Side-chain changes in a minibinder against a bacterial Hsp90 ATPase activator homologue

The target is a bacterial Activator of Hsp90 ATPase homologue 1/2-like C-terminal domain-containing protein.

Target sequence, possibly one domain of the protein: MNQNNEANKIATQVGECEIVITRVFDTPRDLVFDAWTKEENLSKWWGPLGFTMTSEKFDLKPGGTWQFIMHGPDGVDFPNTNVFVEVVQLERIVFKHTVFPHFLATAIFEDLDGKTKLTYRTVFEETTAVFDKVKTYAVPGAEQTMDRLEEHLASMSSQ

Starting binder sequence: SKEEERQKMKKDMAEIAEEYRKEVRKKRKESGDDDDDDDVDEEARKAIRSFFLLFYAGYYQLQ

Predicted complex (target, then binder):
């Protein structure tokens, strides 16, 4: 069985102006939540394949700003900004992506017998015409980011 | 084919840029600032280019 097919079977649903990714990780929820809430962890997995990330500001609270730079494989920098809306310990993180494409993102963390079910929902604040084109590129990018999260979590358990 | 995928991406980028340009222009008209199509077009191109390079970099770099 192909691992990518199994992940896609669980993981990705595309609706009107939204993308919902679901993953089950063999990692306890507190460690998965730490990967999302500690900048030194985020910098190891956030972004598409081939990118690195550094944060200029990471203010993890409602209204707090996460200002960061995605460093491309060619050395080109892409400044980016999220604003946190809600942070509920071990349960949920909500943030707005405040540069194009604009979306509200919700990450939900559920304990699943010592594993973690992550639901990552992005609701786009763009027109349907824009979203219909954006989704073609945003879905693979988000799936790569979740694959990098899985690899990062696996590396933690091998230490 | 890869050429078909490249052409589709270029077409999609142009269409997204045009739709986003309309959104930016509409927002500026609502605020009473409706004076420069070149600024709106440049803003849209920069935003769209950054999106595709960031989100699609893995796909493009794996060729």
């Amino acid at each position: 069985m192909n691992q990518n097919n199994e992940a896609n079977k669980i993981a990705t649903q595309v609706g009107e102006c939204e993308i919902v990714i679901t993953r089950v990780f063999d990692t306890p929820r507190d460690l998965v939540f730490d990967a999302w809430t500690k900048e030194e962890n985020l910098s190891k997995w956030w972004g598409p394949l081939g990118f690195t990330m550094t944060s200029e500001k990471f203010d993890l609270k409602p209204g707090g700003t996460w200002q960061f730079i995605m460093h491309g494989p060619d050395g080109v920098d892409f400044p980016n900004t999220n604003v946190f809306v809600e942070v509920v310990q071990l349960e949920r993180i909500v943030f707005k992506h405040t540069v194009f494409p604009h979306f509200l993102a919700t990450a939900i963390f559920e304990d699943l017998d010592g594993k973690t079910k992550l639901t990552y929902r992005t609701v786009f604040e763009e027109t349907t015409a824009v979203f219909d084109k954006v989704k073609t590129y945003a879905v693979p990018g988000a799936e790569q980011t979740m694959d990098r999260l899985e690899e990062h979590l696996a590396s933690m358990s091998s230490q | 084919s890869k050429e078909e995928e490249r052409q589709k991406m270029k077409k999609d980028m142009a269409e997204i840029a045009e739709e986003y340009r309309k959104e930016v222009r509409k927002k500026r008209k609502e605020s009473g600032d409706d004076d420069d199509d070149d600024d709106v077009d440049e803003e849209a191109r920069k935003a769209i280019r950054s999106f595709f390079l960031l989100f699609y970099a893995g796909y493009y770099q794996l060729q």

Every structure and outcome here is a computed view of the interface, and none comes from a laboratory measurement.

Trial 1 makes two binder mutations, I16->L in helix 1 and L53->K in helix 2, and predicted affinity is higher. L16 keeps the isoleucine's contacts with target F100, K133 and V134 and also reaches target V130. K53 still lies against target F78 and adds a salt bridge to target D74, since lysine offers both a hydrocarbon stem and a charged tip. Either mutation could account for the gain, and both are carried forward.

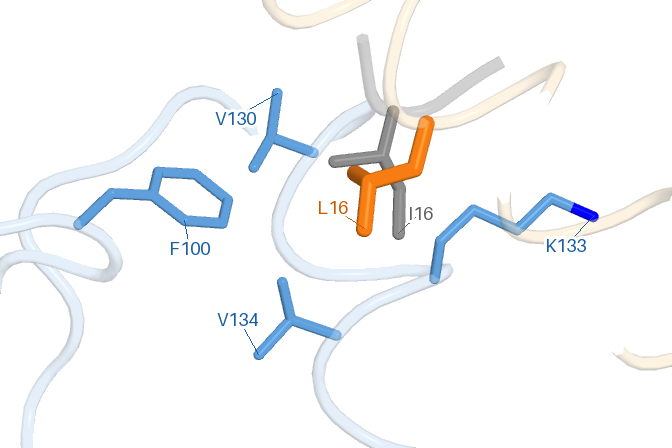
Binder I16->L beside target F100, V130, K133 and V134, with the old side chain gray, the new one orange and target residues blue. These views use one predicted model apiece and draw its polar contacts as dashes; only those that persist from model to model count as bonds in the text.

Trial 2 puts F55->Q into helix 2, and predicted binding is weaker than for the best design so far. The phenylalanine rests against target H97, P101 and F103, whereas glutamine only grazes other target residues, including P48, Y137 and G141. A polar amide is probably a poor substitute for a ring among those cyclic side chains. F55 stays.

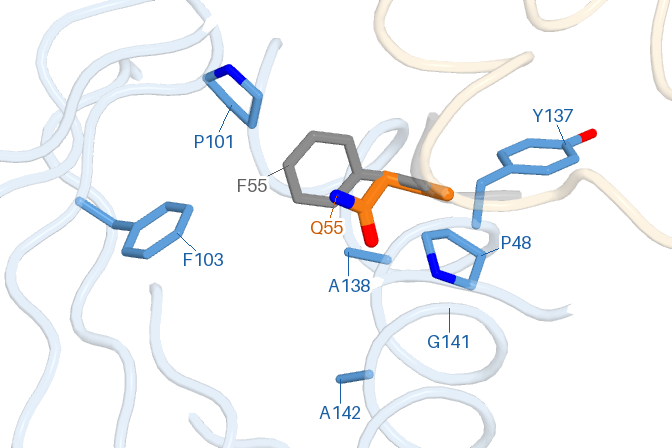
Binder F55->Q with target residues including P48, P101, F103, Y137 and G141.

Trial 3 combines S50->L and F51->E in helix 2 and comes out far behind in the prediction. Beforehand, binder S50 touches target F78, and binder F51 sits among target F100, P101, V134, Y137 and A138. The variant cannot be placed reliably, so its contacts are unknown. Burying a carboxylate in that hydrophobic patch is a likely cost, although the leucine may contribute. Neither mutation is kept.

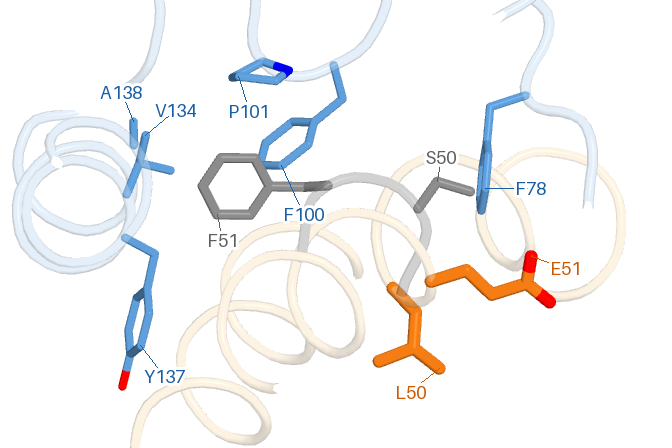
Binder S50->L and F51->E, laid onto the earlier design's pose, with target F78, F100, P101, V134, Y137 and A138.

In trial 4, with D12->E in helix 1 and F52->W in helix 2, the modelled interface deteriorates sharply. Binder D12 forms a salt bridge with target K133 and a hydrogen bond with target Y137, and binder F52 leans on that same tyrosine. No trustworthy arrangement emerges for the variant, which is dropped. Both replacements keep the chemical class but add size, so crowding around target Y137 is one possible cause.

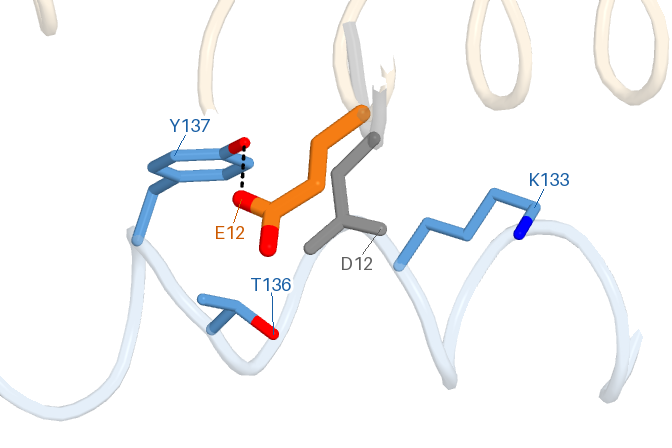
Binder D12->E near target K133, T136 and Y137.

Trial 5 pairs D12->A with F51->W, and predicted affinity is much lower. Again the binder's placement is too uncertain to read contacts from. Alanine cannot make the aspartate's polar bonds to target K133 and Y137, and tryptophan may be too bulky for the site between target F100 and V134. The trial cannot separate these explanations, and both mutations are discarded.

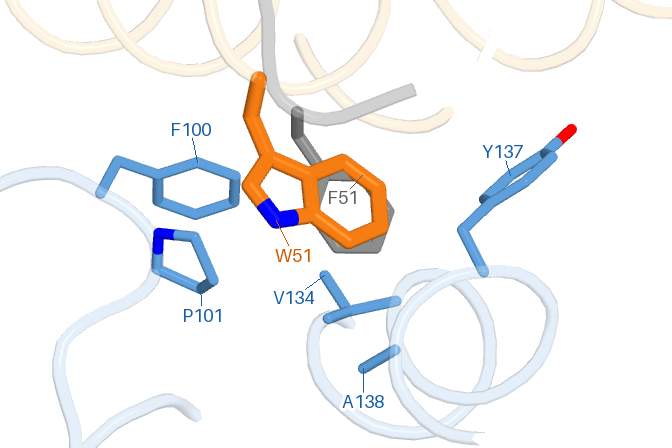
Binder F51->W among target F100, P101, V134, Y137 and A138.

Trial 6 tests D12->Y alone, and predicted binding is far weaker. The salt bridge to target K133 and the hydrogen bond to target Y137 disappear, leaving the new ring just brushing the latter. Binder F51, F52 and F55 also lose contacts. This single mutation suggests that the short acidic side chain helps seat helix 2 as well as its own helix. D12 stays.

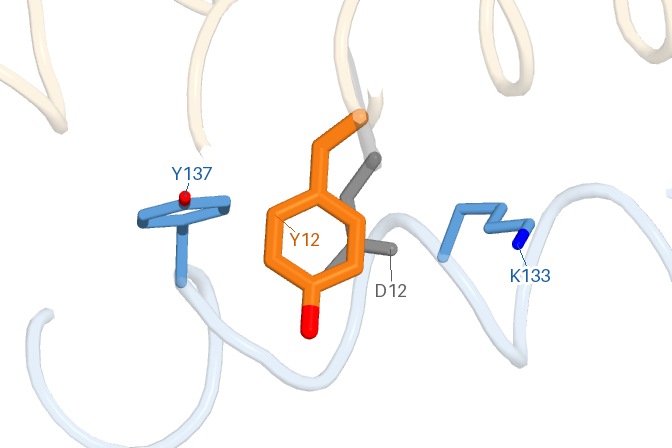
Binder D12->Y beside target K133 and Y137.

Trial 7, E19->Y in helix 1, comes out behind in the prediction. Glutamate touches target A129, and tyrosine extends that contact to target V130. However, binder E23 loses a hydrogen bond to target T127, and binder A47 parts from target F100. The ring's extra contact may not repay these disturbances, and E19 is retained.

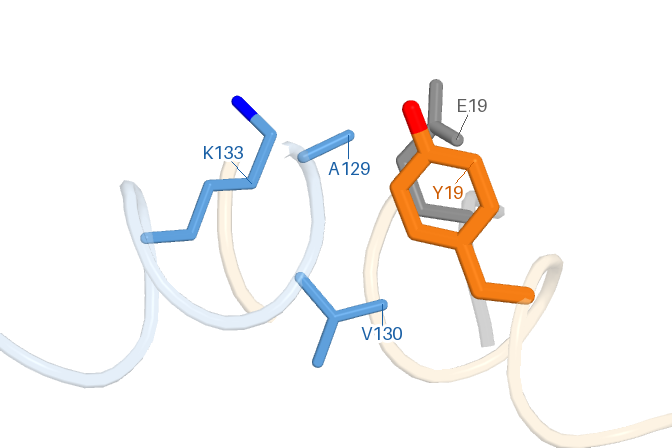
Binder E19->Y with target A129, V130 and K133.

Trial 8 introduces A57->M in helix 3, and predicted affinity is far lower. Alanine fits against target P140 and Q144, while methionine finds no lasting partner. Binder F51, F55 and Y60 lose contacts too. The longer side chain probably does not fit where the helix approaches the target, and it is not kept.

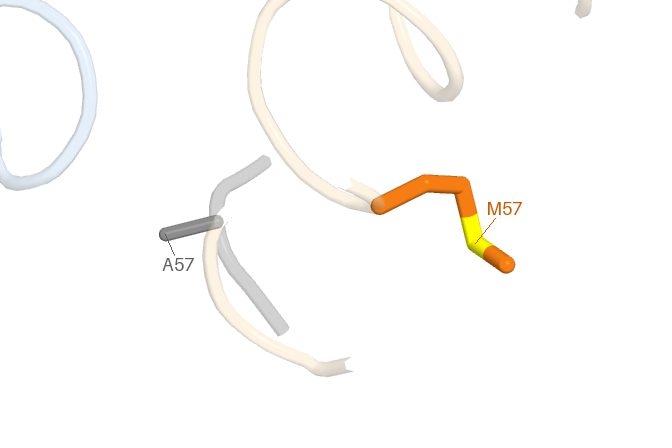
Binder A57->M, with the old binder laid onto the new pose and no target residue close enough to draw.

Trial 9 makes A57->P at the same position, and the modelled interface improves. Proline keeps the contacts with target P140 and Q144 and adds target G141. Binder Y56 now reaches target P140, though binder Y60 gives up a hydrogen bond to target D74. Unlike methionine, the compact ring seems to fill the available space, and it may also steady the backbone at the start of helix 3. This becomes the best design so far.

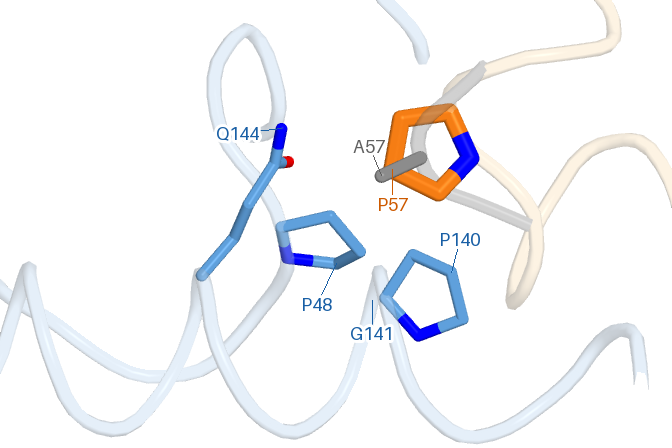
Binder A57->P with target P48, P140, G141 and Q144.

Trial 10 brings I48->V and S50->R into helix 2, and predicted binding is stronger. The shorter valine keeps only a faint version of the isoleucine's contact with target F100. Where serine touches target F78, arginine instead hydrogen bonds to the backbone of target P79. Binder Y20 and E23 also settle against target E126. Arginine's reach to a backbone carbonyl is a plausible benefit, but neither mutation is tested alone. Both are carried forward.

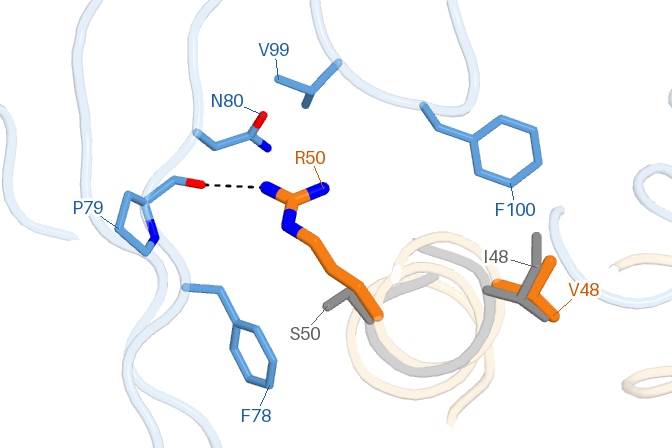
Binder I48->V and S50->R with target F78, P79, N80, V99 and F100.

Trial 11, K53->R, leaves predicted affinity about the same. In the best design so far, K53 lies on target F78 but no longer bridges to target D74. Arginine restores that salt bridge and touches target V76 as well as F78. The added contacts bring no clear gain, perhaps because pairing charges costs them some hydration. K53 stays.

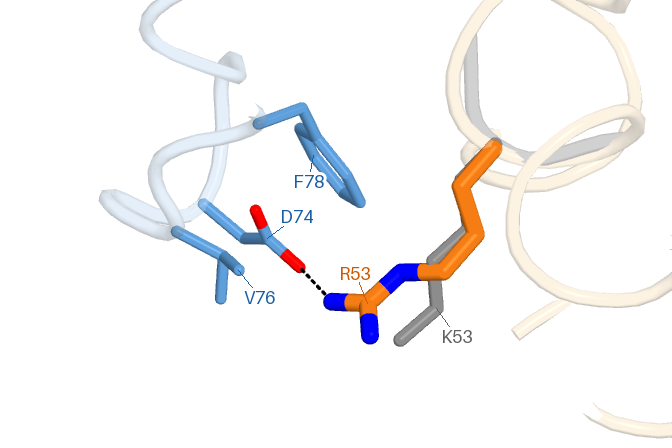
Binder K53->R beside target D74, V76 and F78.

With L54->F in helix 2 and Y56->L in the following loop, trial 12 falls far behind in the prediction. F54 retains the leucine's contacts with target F51, M70 and F78 and adds target P48. L56 still meets target Y137 but lacks the tyrosine's contact with target P140. Binder D12, E23 and F51 each lose some packing. Added bulk at 54, the missing ring at 56, or both may unsettle the fit, and the pair is rejected.

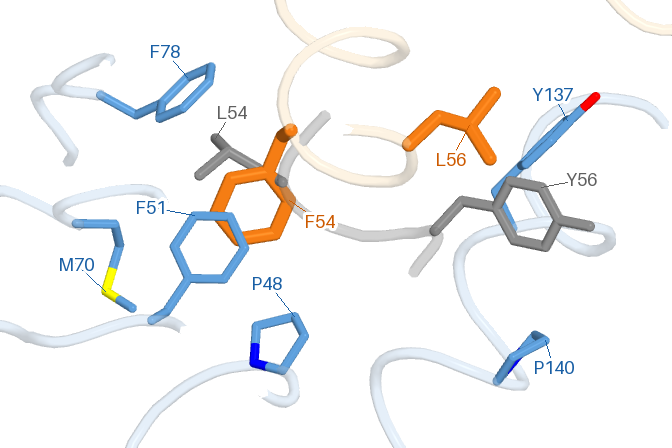
Binder L54->F and Y56->L with target P48, F51, M70, F78, Y137 and P140.

Trial 13 places E15->W and L16->W in helix 1, and predicted affinity is lower. W15 lies against target V130 and K133 but cannot form the glutamate's salt bridge to that lysine. W16 keeps contact with target F100, V130 and V134 while losing target K133. Although binder K53 regains its bridge to target D74, the large rings appear to serve this surface less well than a charge partner beside a modest hydrophobic residue. Neither is kept.

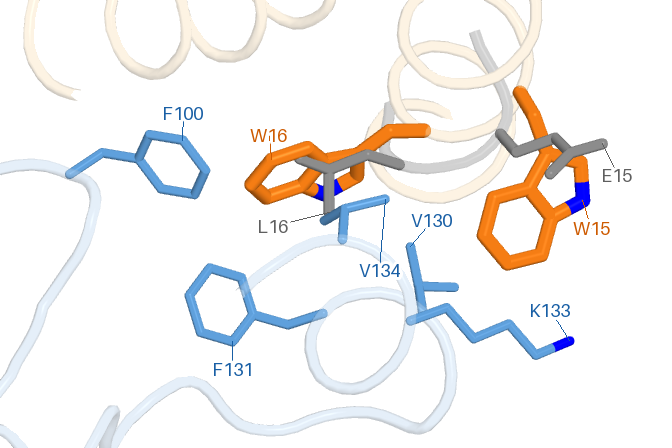
Binder E15->W and L16->W with target F100, V130, F131, K133 and V134.

Trial 14 combines L54->I with Y60->H in helix 3, and predicted binding is essentially unchanged. Isoleucine holds on to target F78 but lets go of target F51 and M70. Histidine keeps the tyrosine's contact with target P73 but not with target F51. Meanwhile, binder V48 gains firmer contact with target F100. The lost contacts seem either minor or compensated, and the best design so far stands.

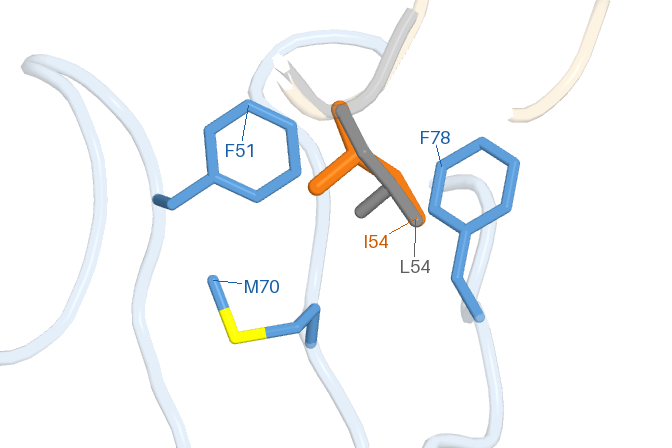
Binder L54->I with target F51, M70 and F78.

Trial 15 repeats L54->I, now with R28->K in helix 1, and comes out roughly level in the prediction. Neither residue at binder position 28 has a persistent target contact, and I54 again touches only target F78. Together with trial 14, this suggests that position 54 tolerates a differently branched side chain of the same size. Neither mutation is adopted.

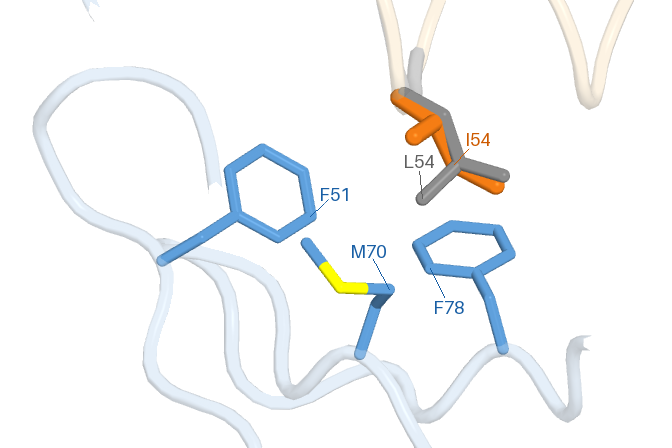
Binder L54->I next to target F51, M70 and F78.

Trial 16 makes K8->V in helix 1, and the modelled interface is about as good as before. Both side chains merely skim target Y137, so this position probably contributes little. Binder Y20 loses its contact with target E126 at no evident cost. K8 stays.

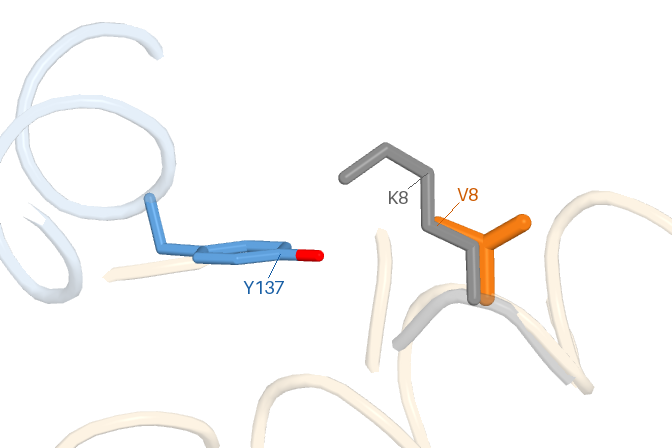
Binder K8->V near target Y137.

Trial 17 joins F51->W to the reversion P57->A, and predicted binding is much weaker. Tryptophan keeps contact with target F100, P101, V134 and A138 but loses target Y137. Alanine leaves the proline's site at target P140, G141 and Q144 and only brushes target F51, P73 and D74, which suggests that helix 3 shifts. Binder F55 also separates from target H97 and P101. Trial 9 already favors proline over alanine, and both variants containing W51 fare badly, but the tryptophan is never tested alone. The pair is dropped.

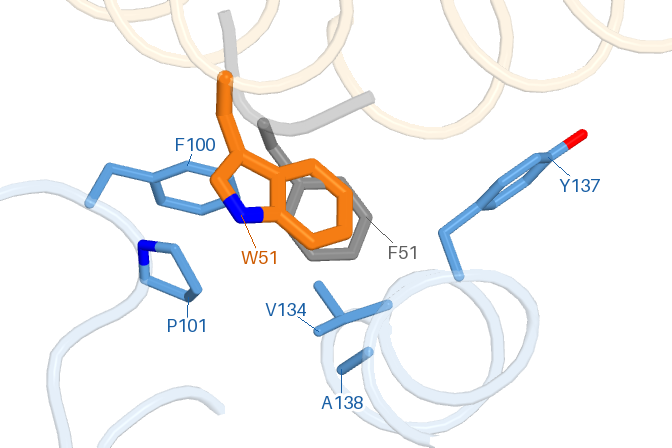
Binder F51->W with target F100, P101, V134, Y137 and A138.

The best design overall comes from trial 10 and carries I16->L, I48->V, S50->R, L53->K and A57->P. Its predicted affinity is far higher than that of the starting design, and its interface is modelled with confidence.

Final binder sequence: SKEEERQKMKKDMAELAEEYRKEVRKKRKESGDDDDDDDVDEEARKAVRRFFKLFYPGYYQLQ

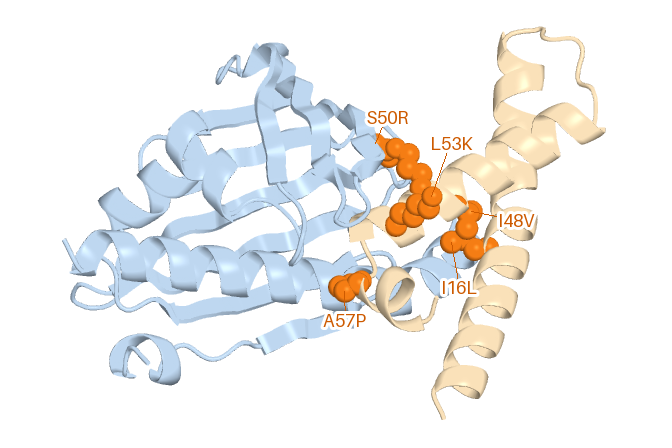
The whole final complex, with the target pale blue, the binder pale orange and the side chains that differ from the start as orange spheres.

Against this target, the predictions favor a hydrophobic center with closely matched side-chain sizes. Binder F51 occupies the patch formed by target F100, P101, V134, Y137 and A138, with binder L16 alongside, and binder F55 presents a ring to target H97, P101 and F103. Binder F52 and Y56 rest on target Y137, though their individual value is untested. Position 54 accepts leucine or isoleucine against target F78, and position 57 does best with a compact proline against target P140, G141 and Q144.

Around that center, the predictions favor well-placed polar groups, most clearly binder D12, which bonds to target K133 and Y137. The best design also pairs binder E15 with target K133, binder E23 with target T127, and binder R50 with the backbone of target P79. Lysine and arginine serve about equally at binder position 53, beside target F78 and D74.

The predictions argue against tyrosine at binder position 12 or 19, glutamine at 55 and methionine at 57. With less certainty, because the mutations come in pairs, they also discourage other replacements for D12, a negative charge at 51, leucine at 56, and bulkier aromatic side chains at 15, 16, 51, 52 and 54. A side chain that gains a local contact can still accompany weaker predicted binding when contacts elsewhere give way.